# Designing a Minibinder Against a Phosphopantetheinyl Transferase Domain

A tryptophan on one of the target's helices is the most distinctive residue of this site. It is large, flat and aromatic, yet its ring can also form a hydrogen bond, so a binder can meet it with greasy or polar side chains. Around it lie other hydrophobic residues, a group of acids and several basic residues.

The target is a 4'-phosphopantetheinyl transferase domain-containing protein from Teratosphaeriaceae. All structures and effects described here are a prediction model's expectations, not measurements, and real binding may differ.

Target sequence: MPIRPFPFALGIGTDIVRASRIRTIILKGEGEGTARTKHLYRFMNHLLSSREQLMFWDKFEGTRNVYGPKLGKATEWLAGRWAAKEAVIKAVQYRDLSFLDVQILPSKPAQMSSPVYALILDKPAAARNTNIKVAPLSLRTDFAAPEKVTSDDAKEREGHDDASGQQRDGLAIAYEVQDDDPDGQVAKVNISHDGEYVTAVCLAADQPREGDVGGEAAAWEP

Starting minibinder, 64 residues: MSEALRLALRMLRRAGDEDRMFEMLGVVGIDEQSEEELREFLRDSLSAEDIEAFLAQWRADRAR

Co-folded model of the target and the binder:
Amino acid sequence: MPIRPFPFALGIGTDIVRASRIRTIILKGEGEGTARTKHLYRFMNHLLSSREQLMFWDKFEGTRNVYGPKLGKATEWLAGRWAAKEAVIKAVQYRDLSFLDVQILPSKPAQMSSPVYALILDKPAAARNTNIKVAPLSLRTDFAAPEKVTSDDAKEREGHDDASGQQRDGLAIAYEVQDDDPDGQVAKVNISHDGEYVTAVCLAADQPREGDVGGEAAAWEP
Amino acid sequence: MSEALRLALRMLRRAGDEDRMFEMLGVVGIDEQSEEELREFLRDSLSAEDIEAFLAQWRADRAR
């Protein structure tokens, strides 16, 4: 018997990213004063949905951290999302996906699998002609909120009681524009890193082919 | 994201040029460049046919 084909309608994809590429983008505006975040926000707006951007800011809590003590982790996180989305796109090349057609979301703990999974949207995200993404960089910095995590930094804050409750308002605005109604297919992804490298792998349902068995027979017989 | 940017990223991915993809997403604002600057930016990464297809879409996006 000659070569036996792989009998499952599964696609596999992988990608590897040098984190320094992302760090270069984050730091590109160094020395530009209030415009320093321009490149970071441009990159994030093209790579991440609103929901994913909220996850990023929820984790890193503001530009002070990203341009400071959390630069390395923020870089690694973004590189991971790049690698994961590239892996997904490669796994299902027949769909010709873009970054915003894919969301990398936290898995539920009860699933006992990779901490993230991919949601591949059924409809293209290209028609995001809404005005929600035109917020200035300073406005997004305000929405990202100053680091509340250092509130226990009891250092003599001349603590100015600034009614910065505005962070809540900014967060509320971001929540209102979140894409929270996605129809799509789930793909399995995993992200690893070591030093400057971040890699991801994706396994996803692929277009069925003649001779495929298992997944087709087990789940989708009408 | 504009249709031209989506198209460019697909083309650059097929060409295996992740460096240009990073620059296009984070550094180069395609709406801030001239056609000549964009053509030069992509010349070493994409075929002339692909570059002109990108520019056609880029013009169409701006005519909106």

The tryptophan is target W82. In the starting model, binder helices 1 and 2 supplied most of the contacts. Binder F22, M21 and L25 covered W82 and its neighbors, while binder R10 and R13 paired with target acids D96 and E86. This design was the first "current lead"; each mutant below was compared with the lead of its moment.

## D19S/F22Y

Both mutations fell on binder helix 2. The mutant was inferior by the score, and the lead stayed unchanged. D19 had formed a salt bridge with target R21, and F22 had sat among target V17, R21, I22, I25, F43 and W82. The model gave the mutant no reliable placement, so its new contacts cannot be read. One likely factor is that serine carries no charge to pair with R21.

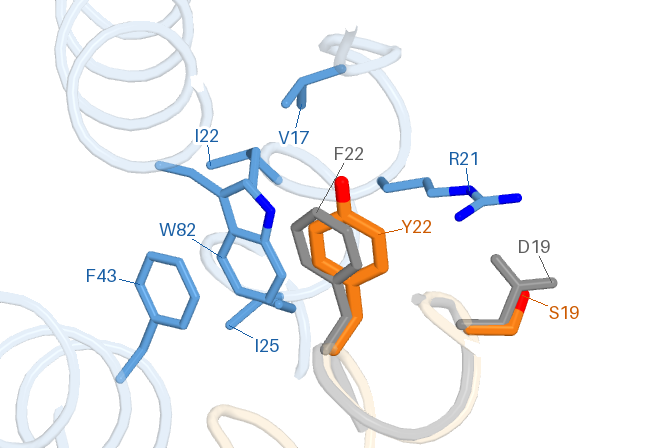
D19S/F22Y, with the old side chains in gray, the new ones in orange and target residues including R21, F43 and W82 in blue. Here and below, any dashes link polar atoms that lie close in one sampled model; a bond that most other predictions lack is treated as absent in the text.

## M1Y/R6W

One mutation changed the N-terminal loop, the other helix 1. By the score this mutant was inferior to the current lead, which was kept. Y1 still rested against target H46, as M1 had. W6 gained contacts with target S98, F99 and L100, but R6's salt bridge with target D101 was gone. Losing that charge pairing may have outweighed the added aromatic surface.

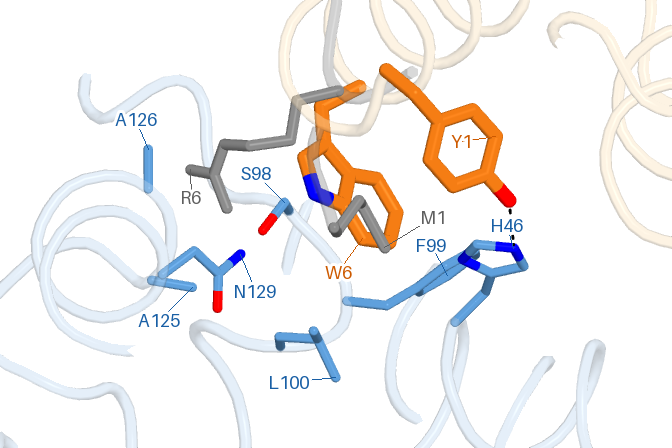
M1Y/R6W, with target residues including H46, S98, F99 and L100.

## R13K/G29E

Here helix 1 and the loop after helix 2 were altered together. The mutant proved far inferior by the score and was dropped. R13 had bridged to target E86 and lain against I89, whereas G29 had only slight contact with target R42. No dependable pose emerged. Lysine keeps the positive charge, so charge alone may not be enough at position 13, though G29E could equally be to blame.

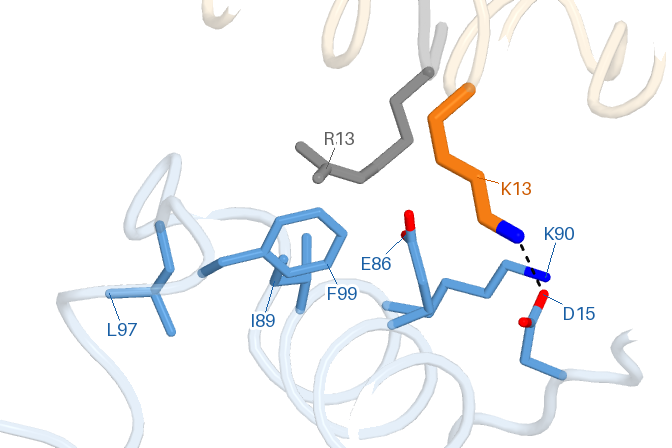
R13K, with target residues including E86 and I89.

## E18Q

This single mutation lay on helix 2. It was superior by the score, and E18Q became part of the current lead. E18 had sat close to target acids D15 and E86, a meeting of like charges. Q18 instead hydrogen-bonded to the backbone of target I16 and to W82, and also packed against W82. Removing the negative charge probably eased repulsion, and because the mutation was made alone, the predicted gain belongs to it.

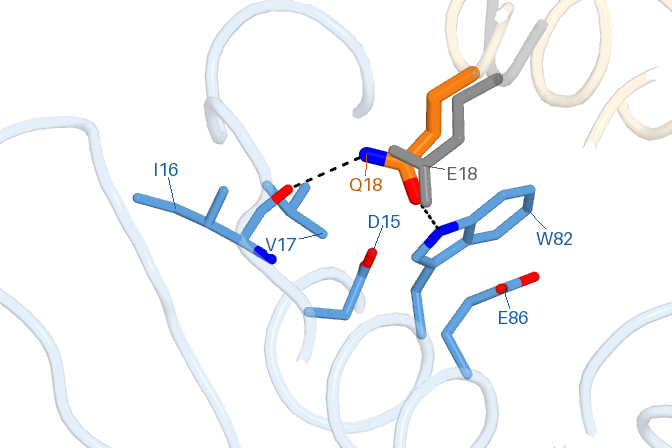
E18Q, with target residues D15, I16, V17, W82 and E86.

## R13H/V27S

Position 13 was changed again, this time with V27 on helix 2. The result was far inferior by the score, so the lead stood. R13 had held its salt bridge with target E86; V27 had lain against target K28, with its backbone hydrogen-bonded to R42. The mutant could not be placed reliably. Histidine is a weaker positive partner for E86 than arginine, which may have contributed.

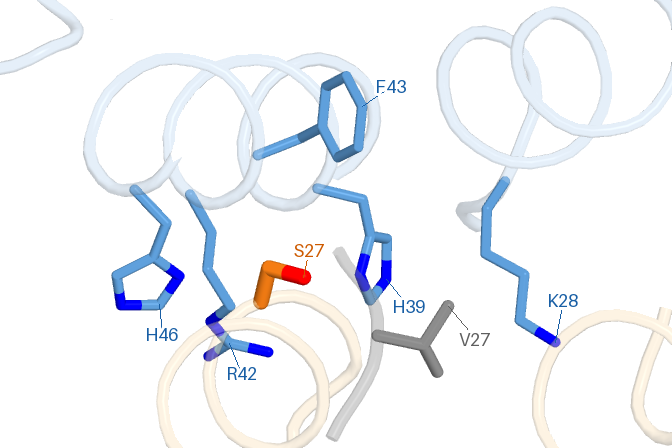
V27S laid onto the earlier design's pose, with target residues including K28 and R42.

## L9A/E23R

These mutations touched helices 1 and 2. Scored against the current lead, the mutant was inferior and was not kept. L9 had made only light contact with target F99, and A9 made no lasting contact at all. Neither E23 nor R23 held one either. Elsewhere, Q18 exchanged its contacts with W82 for a hydrogen bond to target D15. Alanine's small side chain perhaps left too little hydrophobic surface near F99.

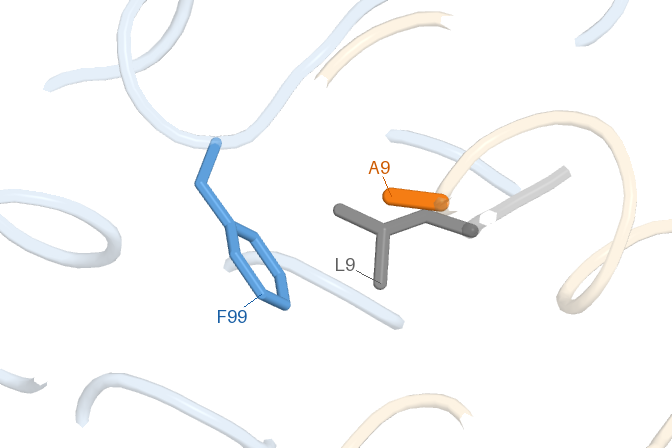
L9A, with target residue F99.

## R10Y/E32Y

A helix 1 arginine and a loop glutamate both became tyrosine. By the score, the mutant was far inferior, and the lead did not change. R10 had formed a salt bridge with target D96, and E32 had formed one with target R42. Tyrosine is normally uncharged and can replace neither pairing, a plausible reason for the fall. The model offered no trustworthy pose to show more.

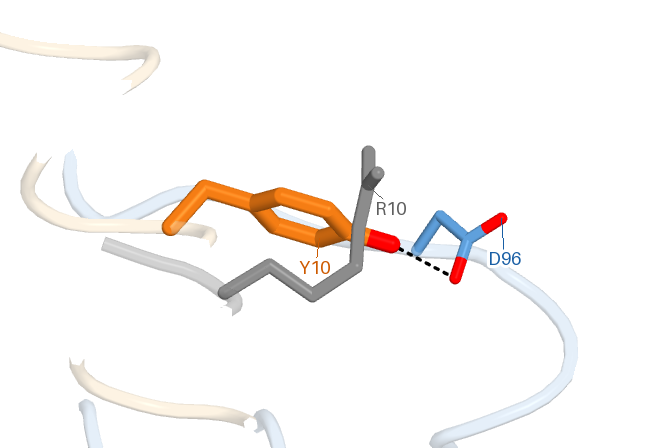
R10Y, with target residue D96.

## L25H/G29E

L25 on helix 2 was mutated alongside G29 in the loop. Far inferior by the score, this mutant was set aside. L25 had packed against target F43, H46, W82 and F99, and its backbone had hydrogen-bonded to H46. The new placement was again unreliable. Histidine's polar ring may suit these largely aromatic surroundings poorly, but G29E was present too, as it had been beside R13K.

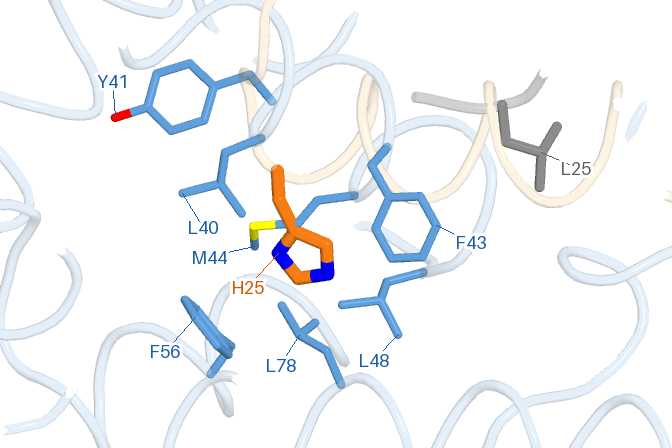
L25H laid onto the earlier design's pose, with target residues including F43.

## G26Y/E32M

The next pair joined helix 2 to the loop beyond it. It was far inferior by the score, leaving the lead as it was. G26, which has no side chain, had met target H39 through a backbone hydrogen bond, and E32 had bridged to R42. With no settled pose, the cause stays open; tyrosine's bulk where glycine had been is one candidate, and the loss of E32's charge is another.

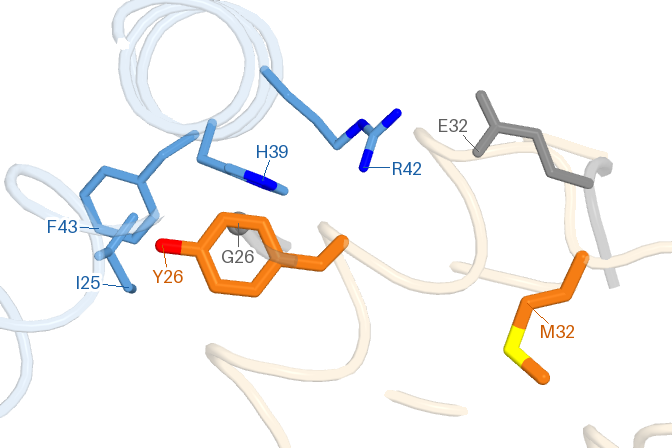
G26Y/E32M laid onto the earlier design's pose, with target residues including H39 and R42.

## L5D/L25A

One leucine on each of the two helices was replaced. The mutant was superior by the score, and both mutations entered the current lead. L5 had packed against target H46; D5 kept that contact and added a hydrogen bond. A25 still lay against F43, H46 and W82, though no longer F99, and its backbone bonded to both F43 and H46. Q18 lost its contacts with I16 and W82. Aspartate's ability to hydrogen-bond with H46 may have helped, but the pair cannot be divided.

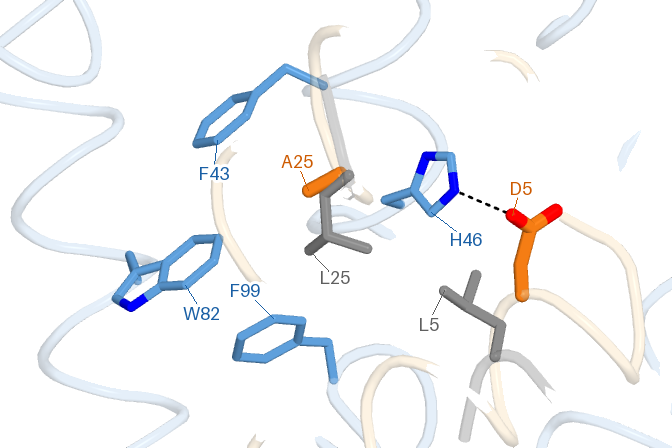
L5D/L25A, with target residues F43, H46, W82 and F99.

## D19H/A25L

Both mutations were on helix 2, and the second restored the original leucine. The mutant was far inferior by the score; D19 and A25 remained in the lead. H19 still touched target R21, but the salt bridge was lost. L25 regained contact with F99 while giving up the backbone pairing with F43. Q18 recovered its contacts with I16 and W82, and D5 lost its hydrogen bond to H46. Histidine cannot supply the negative charge that R21 had been paired with, a probable part of the cost.

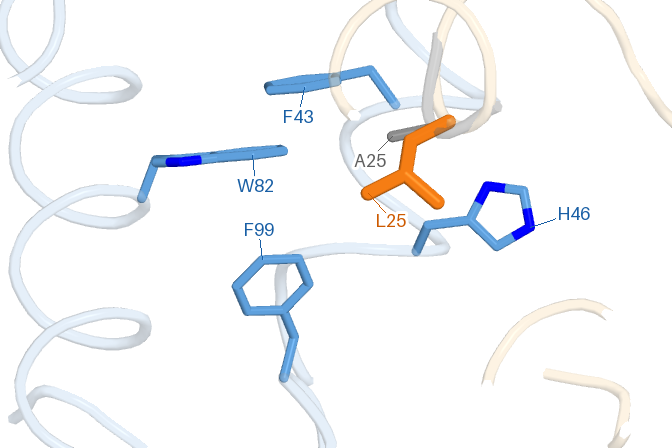
A25L, with target residues F43, H46, W82 and F99.

## L9F/R13G

Two helix 1 positions changed together. By the score the mutant was far inferior, and neither mutation was kept. F9 reached target H46, W82 and F99, where L9 had touched only H46. G13 held no lasting contact, so the salt bridge with E86 and the packing on I89 both vanished. Glycine has no side chain with which to replace them, and this probably mattered.

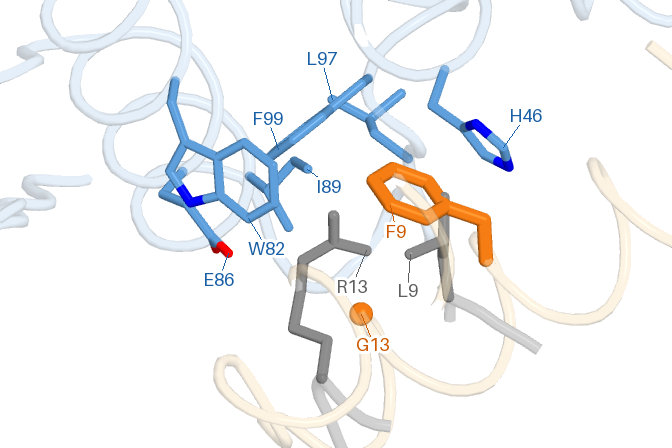
L9F/R13G, with target residues including H46, W82, E86 and F99.

## A25I

This was a single mutation on helix 2. It was inferior by the score, so alanine stayed in the lead. I25 touched F43, H46, W82 and F99, one residue more than A25, but the backbone hydrogen bonds to F43 and H46 were lost. Q18 regained its hydrogen bonds to I16 and W82, which did not rescue the score. The bulkier side chain may have disturbed the backbone's fit.

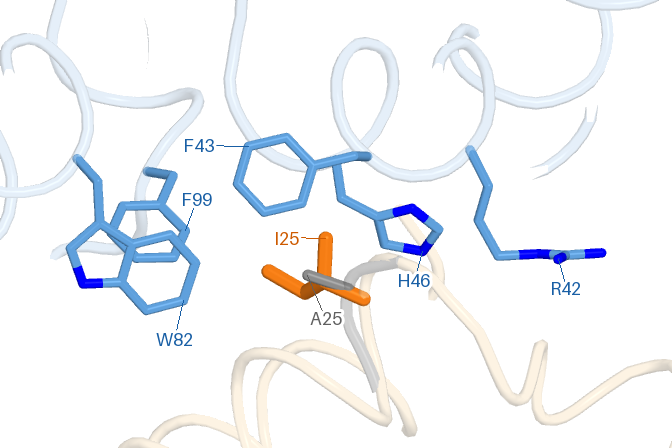
A25I, with target residues including F43, H46, W82 and F99.

## M1Y/R13Y

M1 in the loop and R13 on helix 1 both became tyrosine. The mutant was far inferior by the score, and the lead was retained. M1 had packed on target H46 and L100; R13 had bridged to E86 and lain against I89. No firm pose was found. Tyrosine lacks the positive charge that E86 had been paired with, a likely handicap.

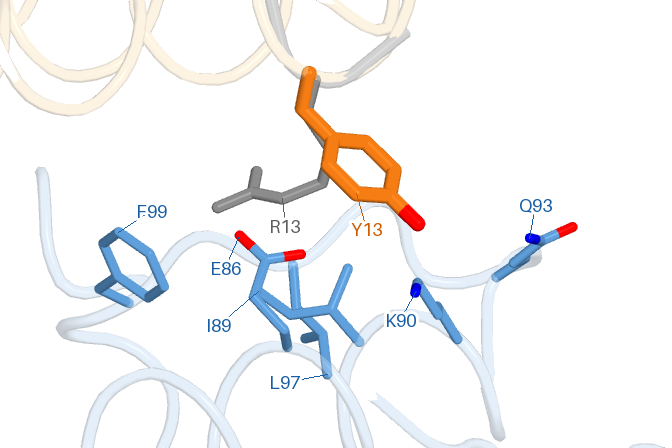
R13Y laid onto the earlier design's pose, with target residues including E86 and I89.

## L9F/F22L

A leucine on helix 1 became phenylalanine, and a phenylalanine on helix 2 became leucine. This mutant was superior by the score, and both mutations were carried forward. F9 packed on H46 and added F99. L22 kept R21, I22, F43 and W82 but lost I25. Q18 again hydrogen-bonded to I16 and W82, while D5 lost its contacts with H46. An aromatic side chain at position 9 may suit F99, but the two mutations were not separated.

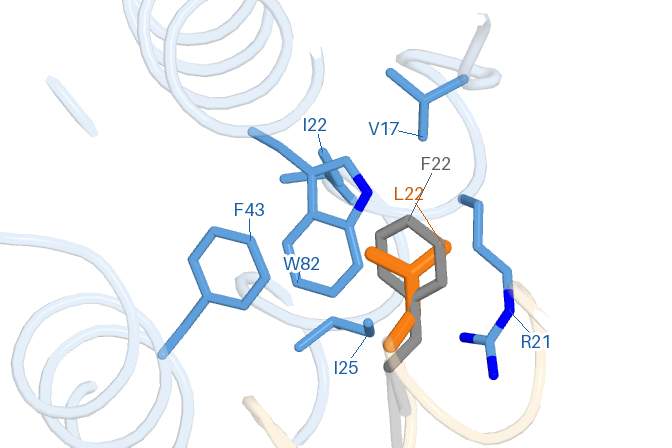
F22L, with target residues including R21, I22, F43 and W82.

## The final design

The last lead was the best design overall, far superior to the start by the score. It carries L5D, L9F, E18Q, F22L and L25A.

Final sequence: MSEADRLAFRMLRRAGDQDRMLEMAGVVGIDEQSEEELREFLRDSLSAEDIEAFLAQWRADRAR

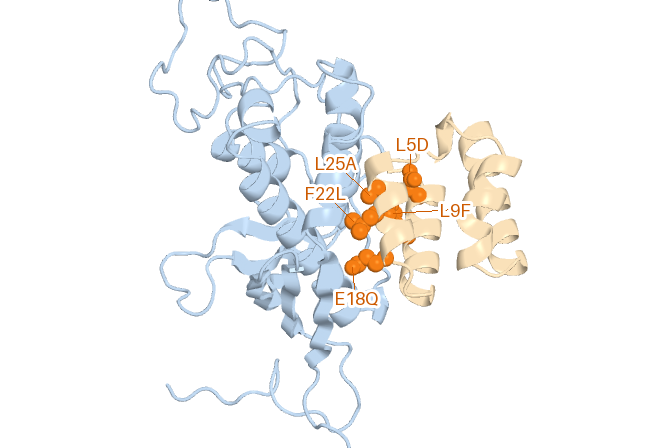
The whole final complex, with the target in pale blue, the binder in pale orange and the changed side chains as orange spheres.

## What this target wants from a binder

The predictions favor a hydrophobic center framed by matched charges. Position 18 gives the clearest lesson: next to D15 and E86, a neutral, polar glutamine was preferred to glutamate. Position 25 favors a small side chain. Alanine outscored isoleucine in a direct test, and the poor results for leucine and histidine agree, though each came with another mutation.

Around W82 and F43, leucine served well at position 22, and phenylalanine at position 9 seems suited to H46 and F99. Their benefit was seen only jointly, and F9 also appeared in a poor mutant that lacked R13. Aspartate at position 5 is tolerated, but its own value is unproven.

Arginine at position 13 looks important opposite E86: lysine, histidine, glycine and tyrosine all accompanied large losses, always with a second mutation. The predictions also favor keeping R10 opposite D96, D19 opposite R21 and E32 opposite R42, with similar doubt. Glycine at 26 and valine at 27 are best left alone until tested singly. Above all, avoid placing acids beside D15 and E86, bulk at position 25, or neutral residues where a salt bridge already stands.